Designing a nanobody against a blue copper domain protein

A phenylalanine on a loop, just after two glycines, is the most distinctive residue of this site on the blue (type 1) copper domain-containing protein from Xanthomonadales. Nothing here is measured by experiment: both the structures and the binding effects are computational predictions.

Target sequence: MRFAPLLILLACALPYAAQAAEHEVIVGADGQNAYSPNLLKISAGDTVTFRQVGGFHNVSSSPGAVTTFRCGPGGCDGVGAGNGDPGGGTWQQSVMFPDAGTANYLCDVHGQSMSGTIIVNPVPVTLQSFDID

Starting nanobody: DVQLVESGGGLVQPGGSLRLSCAASGDTSNIYFTGWYRQAPGKQRELVATIDILGGIDYADSVKGRFTISRDNAKNTVYLQMNSLRPEDTAVYYCNAIKRISPRRFGMYWGQGTLVTVSS

In silico complex, binder last:
């Protein structure tokens, strides 16, 4: 008789806590010089992935943005050897937004005619109500 | 400081072909991207085909397999070969060039456009 090992998967049931979410912004969809969506609401700690599908673009945070970023096919400014210059082809780069506030951004090529806004909200109050002193 | 002139538009029946040309003159240095856009009546201008400084090429899904972009660097000219034309390809076609004007700034230049009409 051979005993097969029983694999027990222990599922940890964690309380409802805010988990960092991932969001996507499409760059250059449908032959347009545009971000899709061009208005995105996220929570502090979330990540936004910018994914270019066509055209010649980057994403460049405007002065006063709560998180500074400049990203393109060569990476992001200030992240390793990254260079946020615009370019063609397909690419993606991810930016984490640690602090609540507003981040306006645009394409360095297309200026204000190709712009977006990320609104970063504080951690939801409902999730914080589990913290009982 | 860069001028773009399109040519080759006209009236053609469905299933026909046209070849558009975009001749660049003036200061053609630092052109990183050349694209064909089109604008149908009452519609937004949309990107159709692109070629970058490294020779990378992209097409809109609606024209893939029917349109071909190419470049002749000796003539400073970009071409759009349009085959299997459909009535929905009817538009004014614009040439666009993107030029690096400083380390972090890019300028856009447009031609005046050439009309393509696809009609039975």
């Amino acid at each position: 008789m051979r005993f097969a090992p029983l694999l027990i998967l222990l599922a940890c049931a964690l309380p409802y806590a805010a988990q960092a979410a991932e969001h996507e912004v499409i760059v250059g969809a449908d032959g347009q010089n545009a971000y899709s969506p061009n208005l995105l609401k996220i929570s502090a700690g979330d990540t936004v992935t910018f994914r270019q599908v066509g055209g010649f673009h980057n994403v460049s945070s405007s002065p006063g943005a709560v998180t500074t970023f400049r990203c393109g096919p060569g990476g992001c400014d200030g992240v390793g050897a990254g260079n946020g210059d615009p370019g063609g082809g397909t690419w993606q780069q991810s930016v984490m937004f640690p602090d609540a506030g507003t981040a306006n951004y645009l394409c360095d090529v297309h200026g204000q005619s190709m712009s977006g806004t990320i609104i970063v909200n504080p951690v939801p109050v409902t999730l914080q109500s589990f913290d009982i002193d | 400081d860069v001028q773009l002139v399109e040519s080759g538009g006209g009236l053609v029946q469905p299933g026909g072909s046209l070849r558009l040309s975009c001749a660049a003159s003036g200061d053609t240095s630092n052109i990183y991207f050349t694209g064909w856009y089109r604008q149908a009546p009452g519609k937004q201008r949309e990107l159709v085909a692109t070629i970058d400084i490294l020779g990378g090429i992209d097409y809109a899904d609606s024209v893939k397999g029917r349109f071909t972009i190419s470049r002749d660097n000796a003539k400073n000219t970009v071409y759009l070969q349009m085959n299997s034309l459909r009535p929905e390809d009817t538009a004014v076609y614009y040439c666009n060039a993107i030029k690096r004007i400083s380390p972090r700034r890019f300028g856009m230049y447009w031609g005046q456009g050439t009309l393509v009409t696809v009609s039975s």

Numbering is sequential along each chain and follows no antibody scheme. At the start, target Phe56 is surrounded by binder Tyr32 and Phe33 from CDR1, and Ile98 and Phe106 from CDR3. Each trial makes swaps in the working design, the best so far, and is compared with it.

Trial 1. In the Y32F/F33H variant, predicted binding is far weaker than in the working design. Both original CDR1 rings rest against target Phe56, and Phe33 also meets target Gly55. The swaps remove a hydroxyl and introduce a smaller, polar ring, but the variant cannot be placed reliably and neither can be blamed alone. Both are dropped.

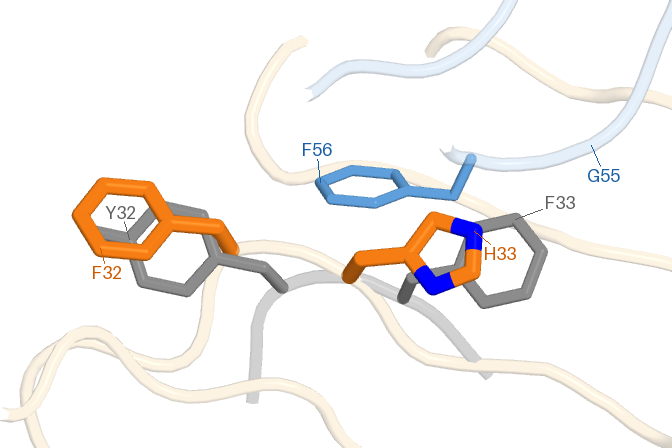
Y32F/F33H beside target Gly55 and Phe56, with old side chains gray, new ones orange and target residues blue. Each close-up shows one of several predicted models, with close polar atoms joined by dashes; the text follows the consensus of the predictions, so the two can differ.

Trial 2. For F33G/F106V, the computed verdict is strongly detrimental. Binder Phe106 originally spans target Phe56, Pro86 and Val109, while Phe33 covers Gly55 and Phe56. Removing both rings plausibly costs too much nonpolar surface, though there is no dependable model of the new complex. The working design stands.

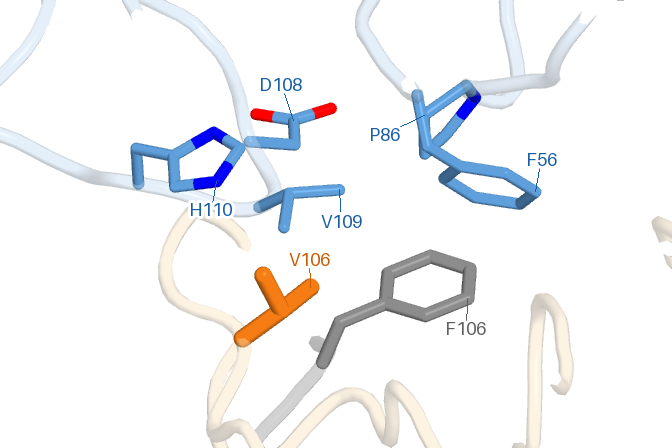
F106V with target Phe56, Pro86 and Val109.

Trial 3. It would seem that Y32E/F106Y leaves predicted affinity higher. Binder Glu32 lies against target Phe56 as the tyrosine did, so that contact needs no ring. Tyr106 keeps target Pro86 and Val109 but loses Phe56 here, and binder Arg104 settles against target Arg70. Either swap could supply the gain, and both are carried forward.

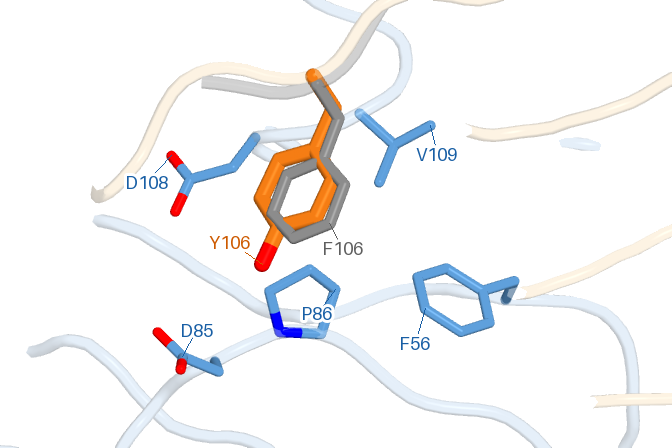
F106Y among target Phe56, Pro86, Asp108 and Val109.

Trial 4. Bearing D58S, the binder is predicted to hold the target with about unchanged strength. Asp58 in CDR2 only grazes target Gly89, and serine finds no lasting partner, so little seems at stake in this pose. The swap is not kept.

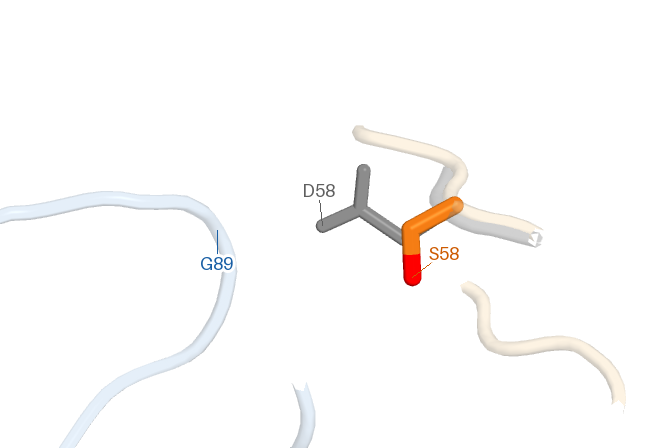
D58S near target Gly89.

Trial 5. Following F33T, the binder is expected to bind more weakly. Threonine still reaches target Phe56 but gives up the phenylalanine's contact with Gly55. The short, branched side chain probably covers less of this loop, and no new contact compensates. Phe33 stays.

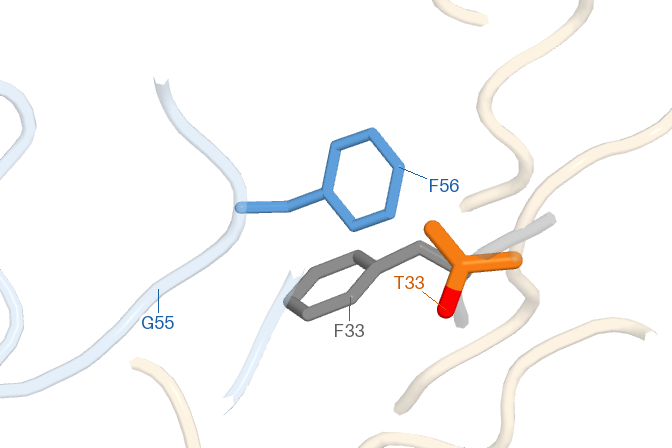
F33T beside target Gly55 and Phe56.

Trial 6. E32R/F33D is likely a setback for predicted binding. Both new CDR1 side chains still touch target Phe56, but position 33 loses Gly55. Binder Tyr37 also loses its hydrogen bond to target Asn33, while binder Met108 gains contact with target Val109. The charge reversal and the loss of the ring cannot be separated, and the pair is discarded.

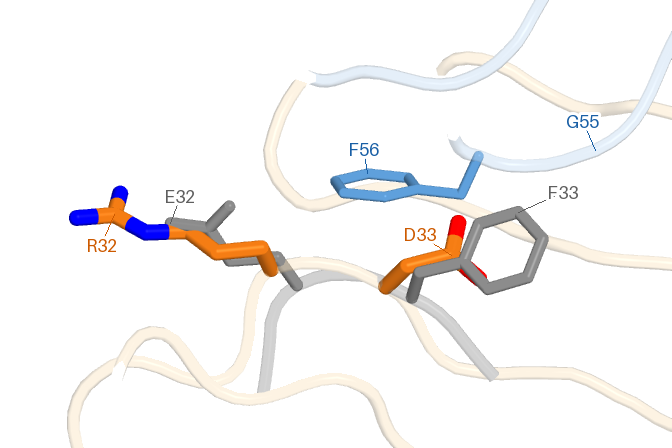
E32R/F33D with target Gly55 and Phe56.

Trial 7. In the R104E variant, modelled binding is much weaker. Arg104 in CDR3 lies against target Arg70 despite their like charges, so glutamate might look attractive. However, in the starting complex Arg104 also forms a salt bridge with target Asp77, which glutamate could repel. This remains an inference, since the variant has no reliable placement. Arginine is retained.

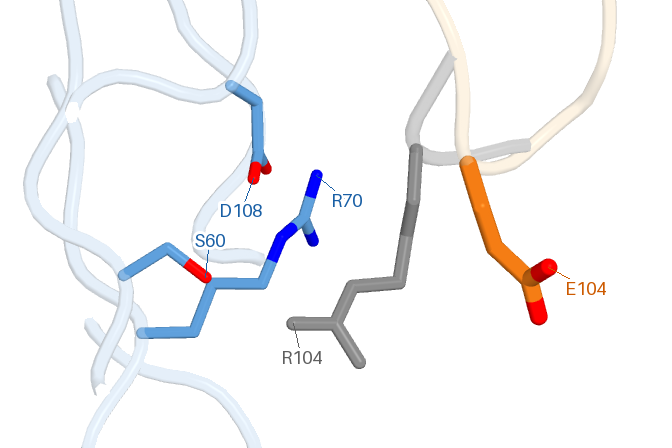
R104E laid onto the earlier design's pose, with target Ser60, Arg70 and Asp108.

Trial 8. The computed verdict on G56N/M108E is beneficial. In CDR2, Asn56 reaches target Gly89 where glycine had no stable contact. In CDR3, Glu108 hydrogen-bonds to target His110, which methionine simply leaned on; a carboxylate is a natural acceptor for a histidine NH. Either contact may offset the loss of the bond from binder Tyr37 to target Asn33. Both swaps join the working design.

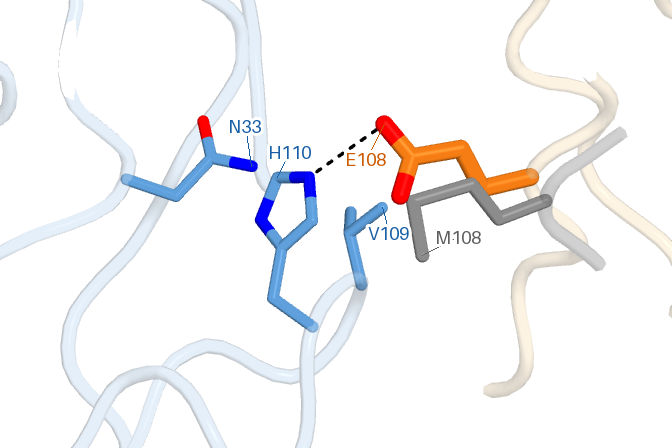
M108E with target Asn33, Val109 and His110.

Trial 9. S29T appears to leave predicted affinity about where it was. Neither serine nor threonine at this CDR1 position engages the target steadily, so the extra methyl group presumably has nothing to meet. Ser29 remains.

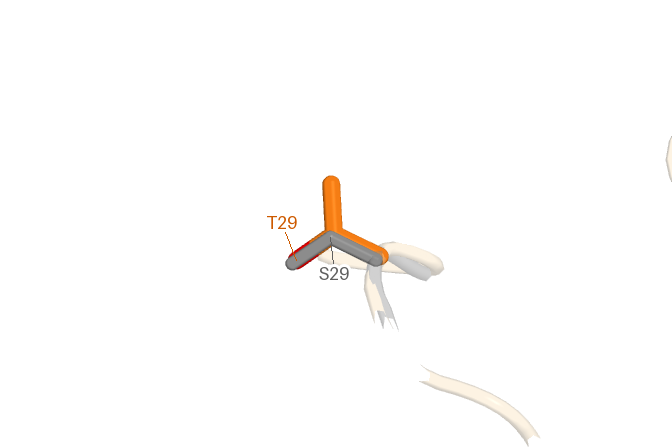
S29T, with no target residue close enough to draw.

Trial 10. Carrying F33W/D52N, the binder is predicted to bind less strongly. Trp33 keeps target Phe56 and trades Gly55 for Asp85 and Pro86, while Asn52 in CDR2 loses the aspartate's faint touch on target Gly88 and Gly89. The binder shifts: its Glu32 leaves Phe56 and nears the like-charged Asp85, and its framework Leu47 loses a backbone hydrogen bond with target Gly31. The bulky indole may force this move, though it is not tested alone. Neither swap is kept.

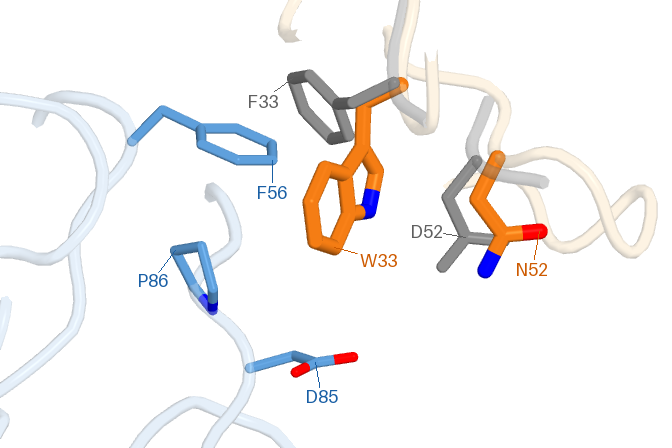
F33W/D52N with target Phe56, Asp85 and Pro86, the old binder laid onto the new pose.

Trial 11. F33D/G107T is likely an improvement in computed binding. Asp33 keeps target Phe56 but not Gly55, and CDR3 position 107 has no steady contact before or after. Binder Tyr106 loses a contact with Phe56 that comes and goes between models. The gains appear in CDR2: Asp52 meets Phe56 and hydrogen-bonds to the backbone of target Gly88, while Asp58 bonds to that of Gly55. A small residue at 33 may let CDR2 approach, but trials 5 and 6 show that smallness alone is insufficient. The swaps go forward together.

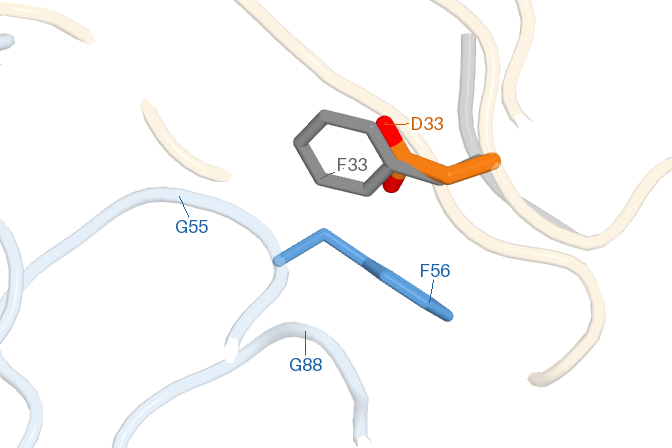
F33D with target Gly55, Phe56 and Gly88.

Trial 12. In the R104N/Y106I variant, the predicted hold on the target is far weaker. Beforehand, binder Arg104 touches target Arg70 and pairs with Asp77, while Tyr106 covers target Pro86, Asp108 and Val109. No trustworthy pose emerges afterwards, plausibly because CDR3 loses both a long cation and a broad ring. The pair is rejected.

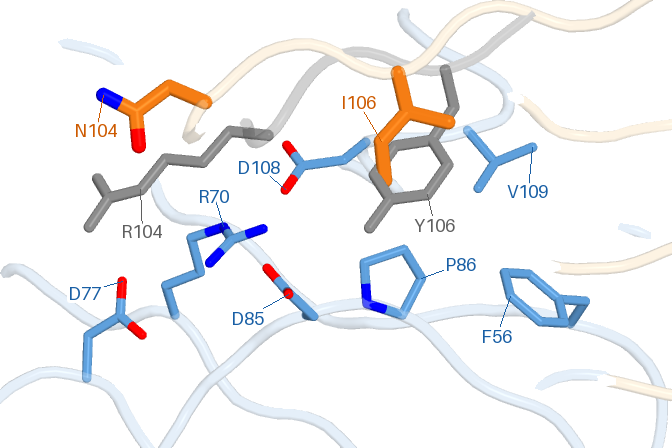
R104N/Y106I with target Arg70, Asp77, Pro86, Asp108 and Val109.

Trial 13. For D58S on the present working design, the computed verdict is beneficial. Serine gives up the aspartate's contact with target Gly54 but keeps the hydrogen bond to the Gly55 backbone, and binder Asp52 gains packing against target Gly88. Unlike in trial 4, position 58 now sits against the target, where a small neutral hydroxyl may fit better than a charge. Ser58 is adopted.

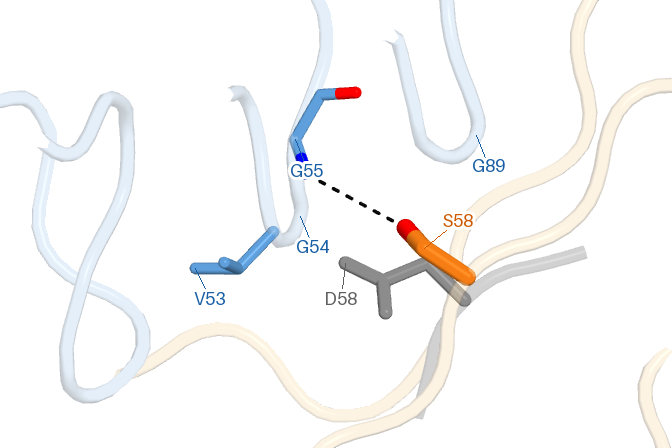
D58S with target Val53, Gly54, Gly55 and Gly89.

Trial 14. It would seem that S29T/D33N leaves modelled affinity much as it was. Position 29 still lacks a steady partner, Asn33 touches target Phe56 as aspartate does, and binder Leu47 adds contact with target Gly54. The negative charge at 33 therefore looks dispensable. The working design is unchanged.

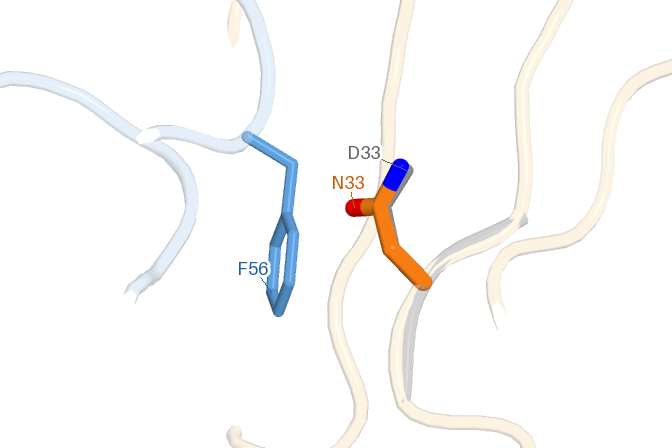
D33N beside target Phe56.

Trial 15. Bearing E32W/D33N, the binder is expected to bind less strongly. Both positions still touch target Phe56, binder Leu47 gains target Gly54, and the backbone of binder Pro103 gains a hydrogen bond to target Arg70. These contacts do not explain the decline. Since D33N is tolerated in trial 14, suspicion falls on tryptophan. Both swaps are dropped.

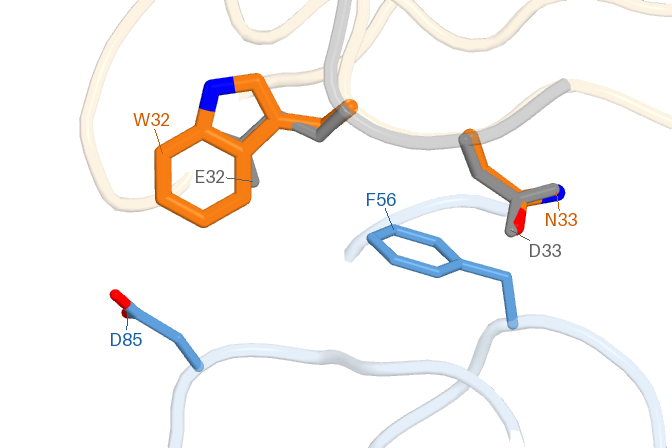
E32W/D33N with target Phe56 and Asp85.

Trial 16. Following T50N/E108Y, predicted binding is about as strong as before. In CDR2, Asn50 hydrogen-bonds to the backbone of target Gly55, which threonine only brushes. Tyr108 rests on target His110, whereas Glu108 by now merely skims Val109 and His110. Binder Tyr37 also regains its bond to target Asn33. The added contacts bring no clear gain, and the swaps are not kept.

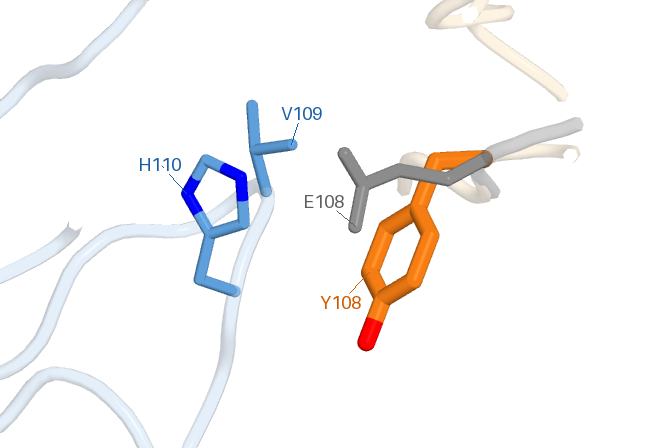
E108Y beside target Val109 and His110.

The best design overall comes from trial 13. It carries Y32E/F33D/G56N/D58S/F106Y/G107T/M108E, has a confidently modelled interface, and is predicted to bind far better than the start.

Final sequence: DVQLVESGGGLVQPGGSLRLSCAASGDTSNIEDTGWYRQAPGKQRELVATIDILGNISYADSVKGRFTISRDNAKNTVYLQMNSLRPEDTAVYYCNAIKRISPRRYTEYWGQGTLVTVSS

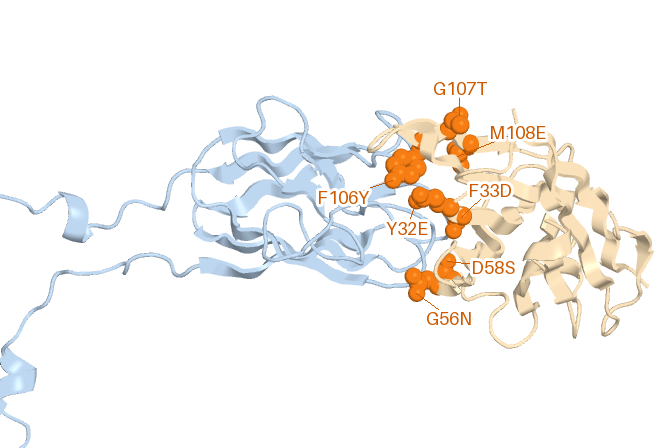
The whole final complex, target pale blue and binder pale orange, with side chains that differ from the start as orange spheres.

The predictions favor a binder that surrounds target Phe56 and offers hydrogen bonds to the glycine-rich loops nearby. Binder Glu32, Asp33, Asp52 and the nonpolar Ile98 enclose the ring. Short polar CDR2 side chains suit the loops: Asp52 and Asn56 meet target Gly88, and Ser58 bonds to target Gly55. In the framework, the backbones of Arg45 and Leu47 bond to target Gln32 and Gly31, respectively.

In CDR3, the models favor arginine at 104, within reach of target Asp77, and an aromatic ring at 106 over target Pro86 and Val109. Binder positions 29 and 108 appear more tolerant. The predictions argue against an acid at 104 and, less certainly because those swaps come in pairs, against aliphatic residues at 106, tryptophan at 32 or 33, and arginine at 32. A small polar residue at 33 is favored only in designs that also carry Thr107 and bring CDR2 against the target.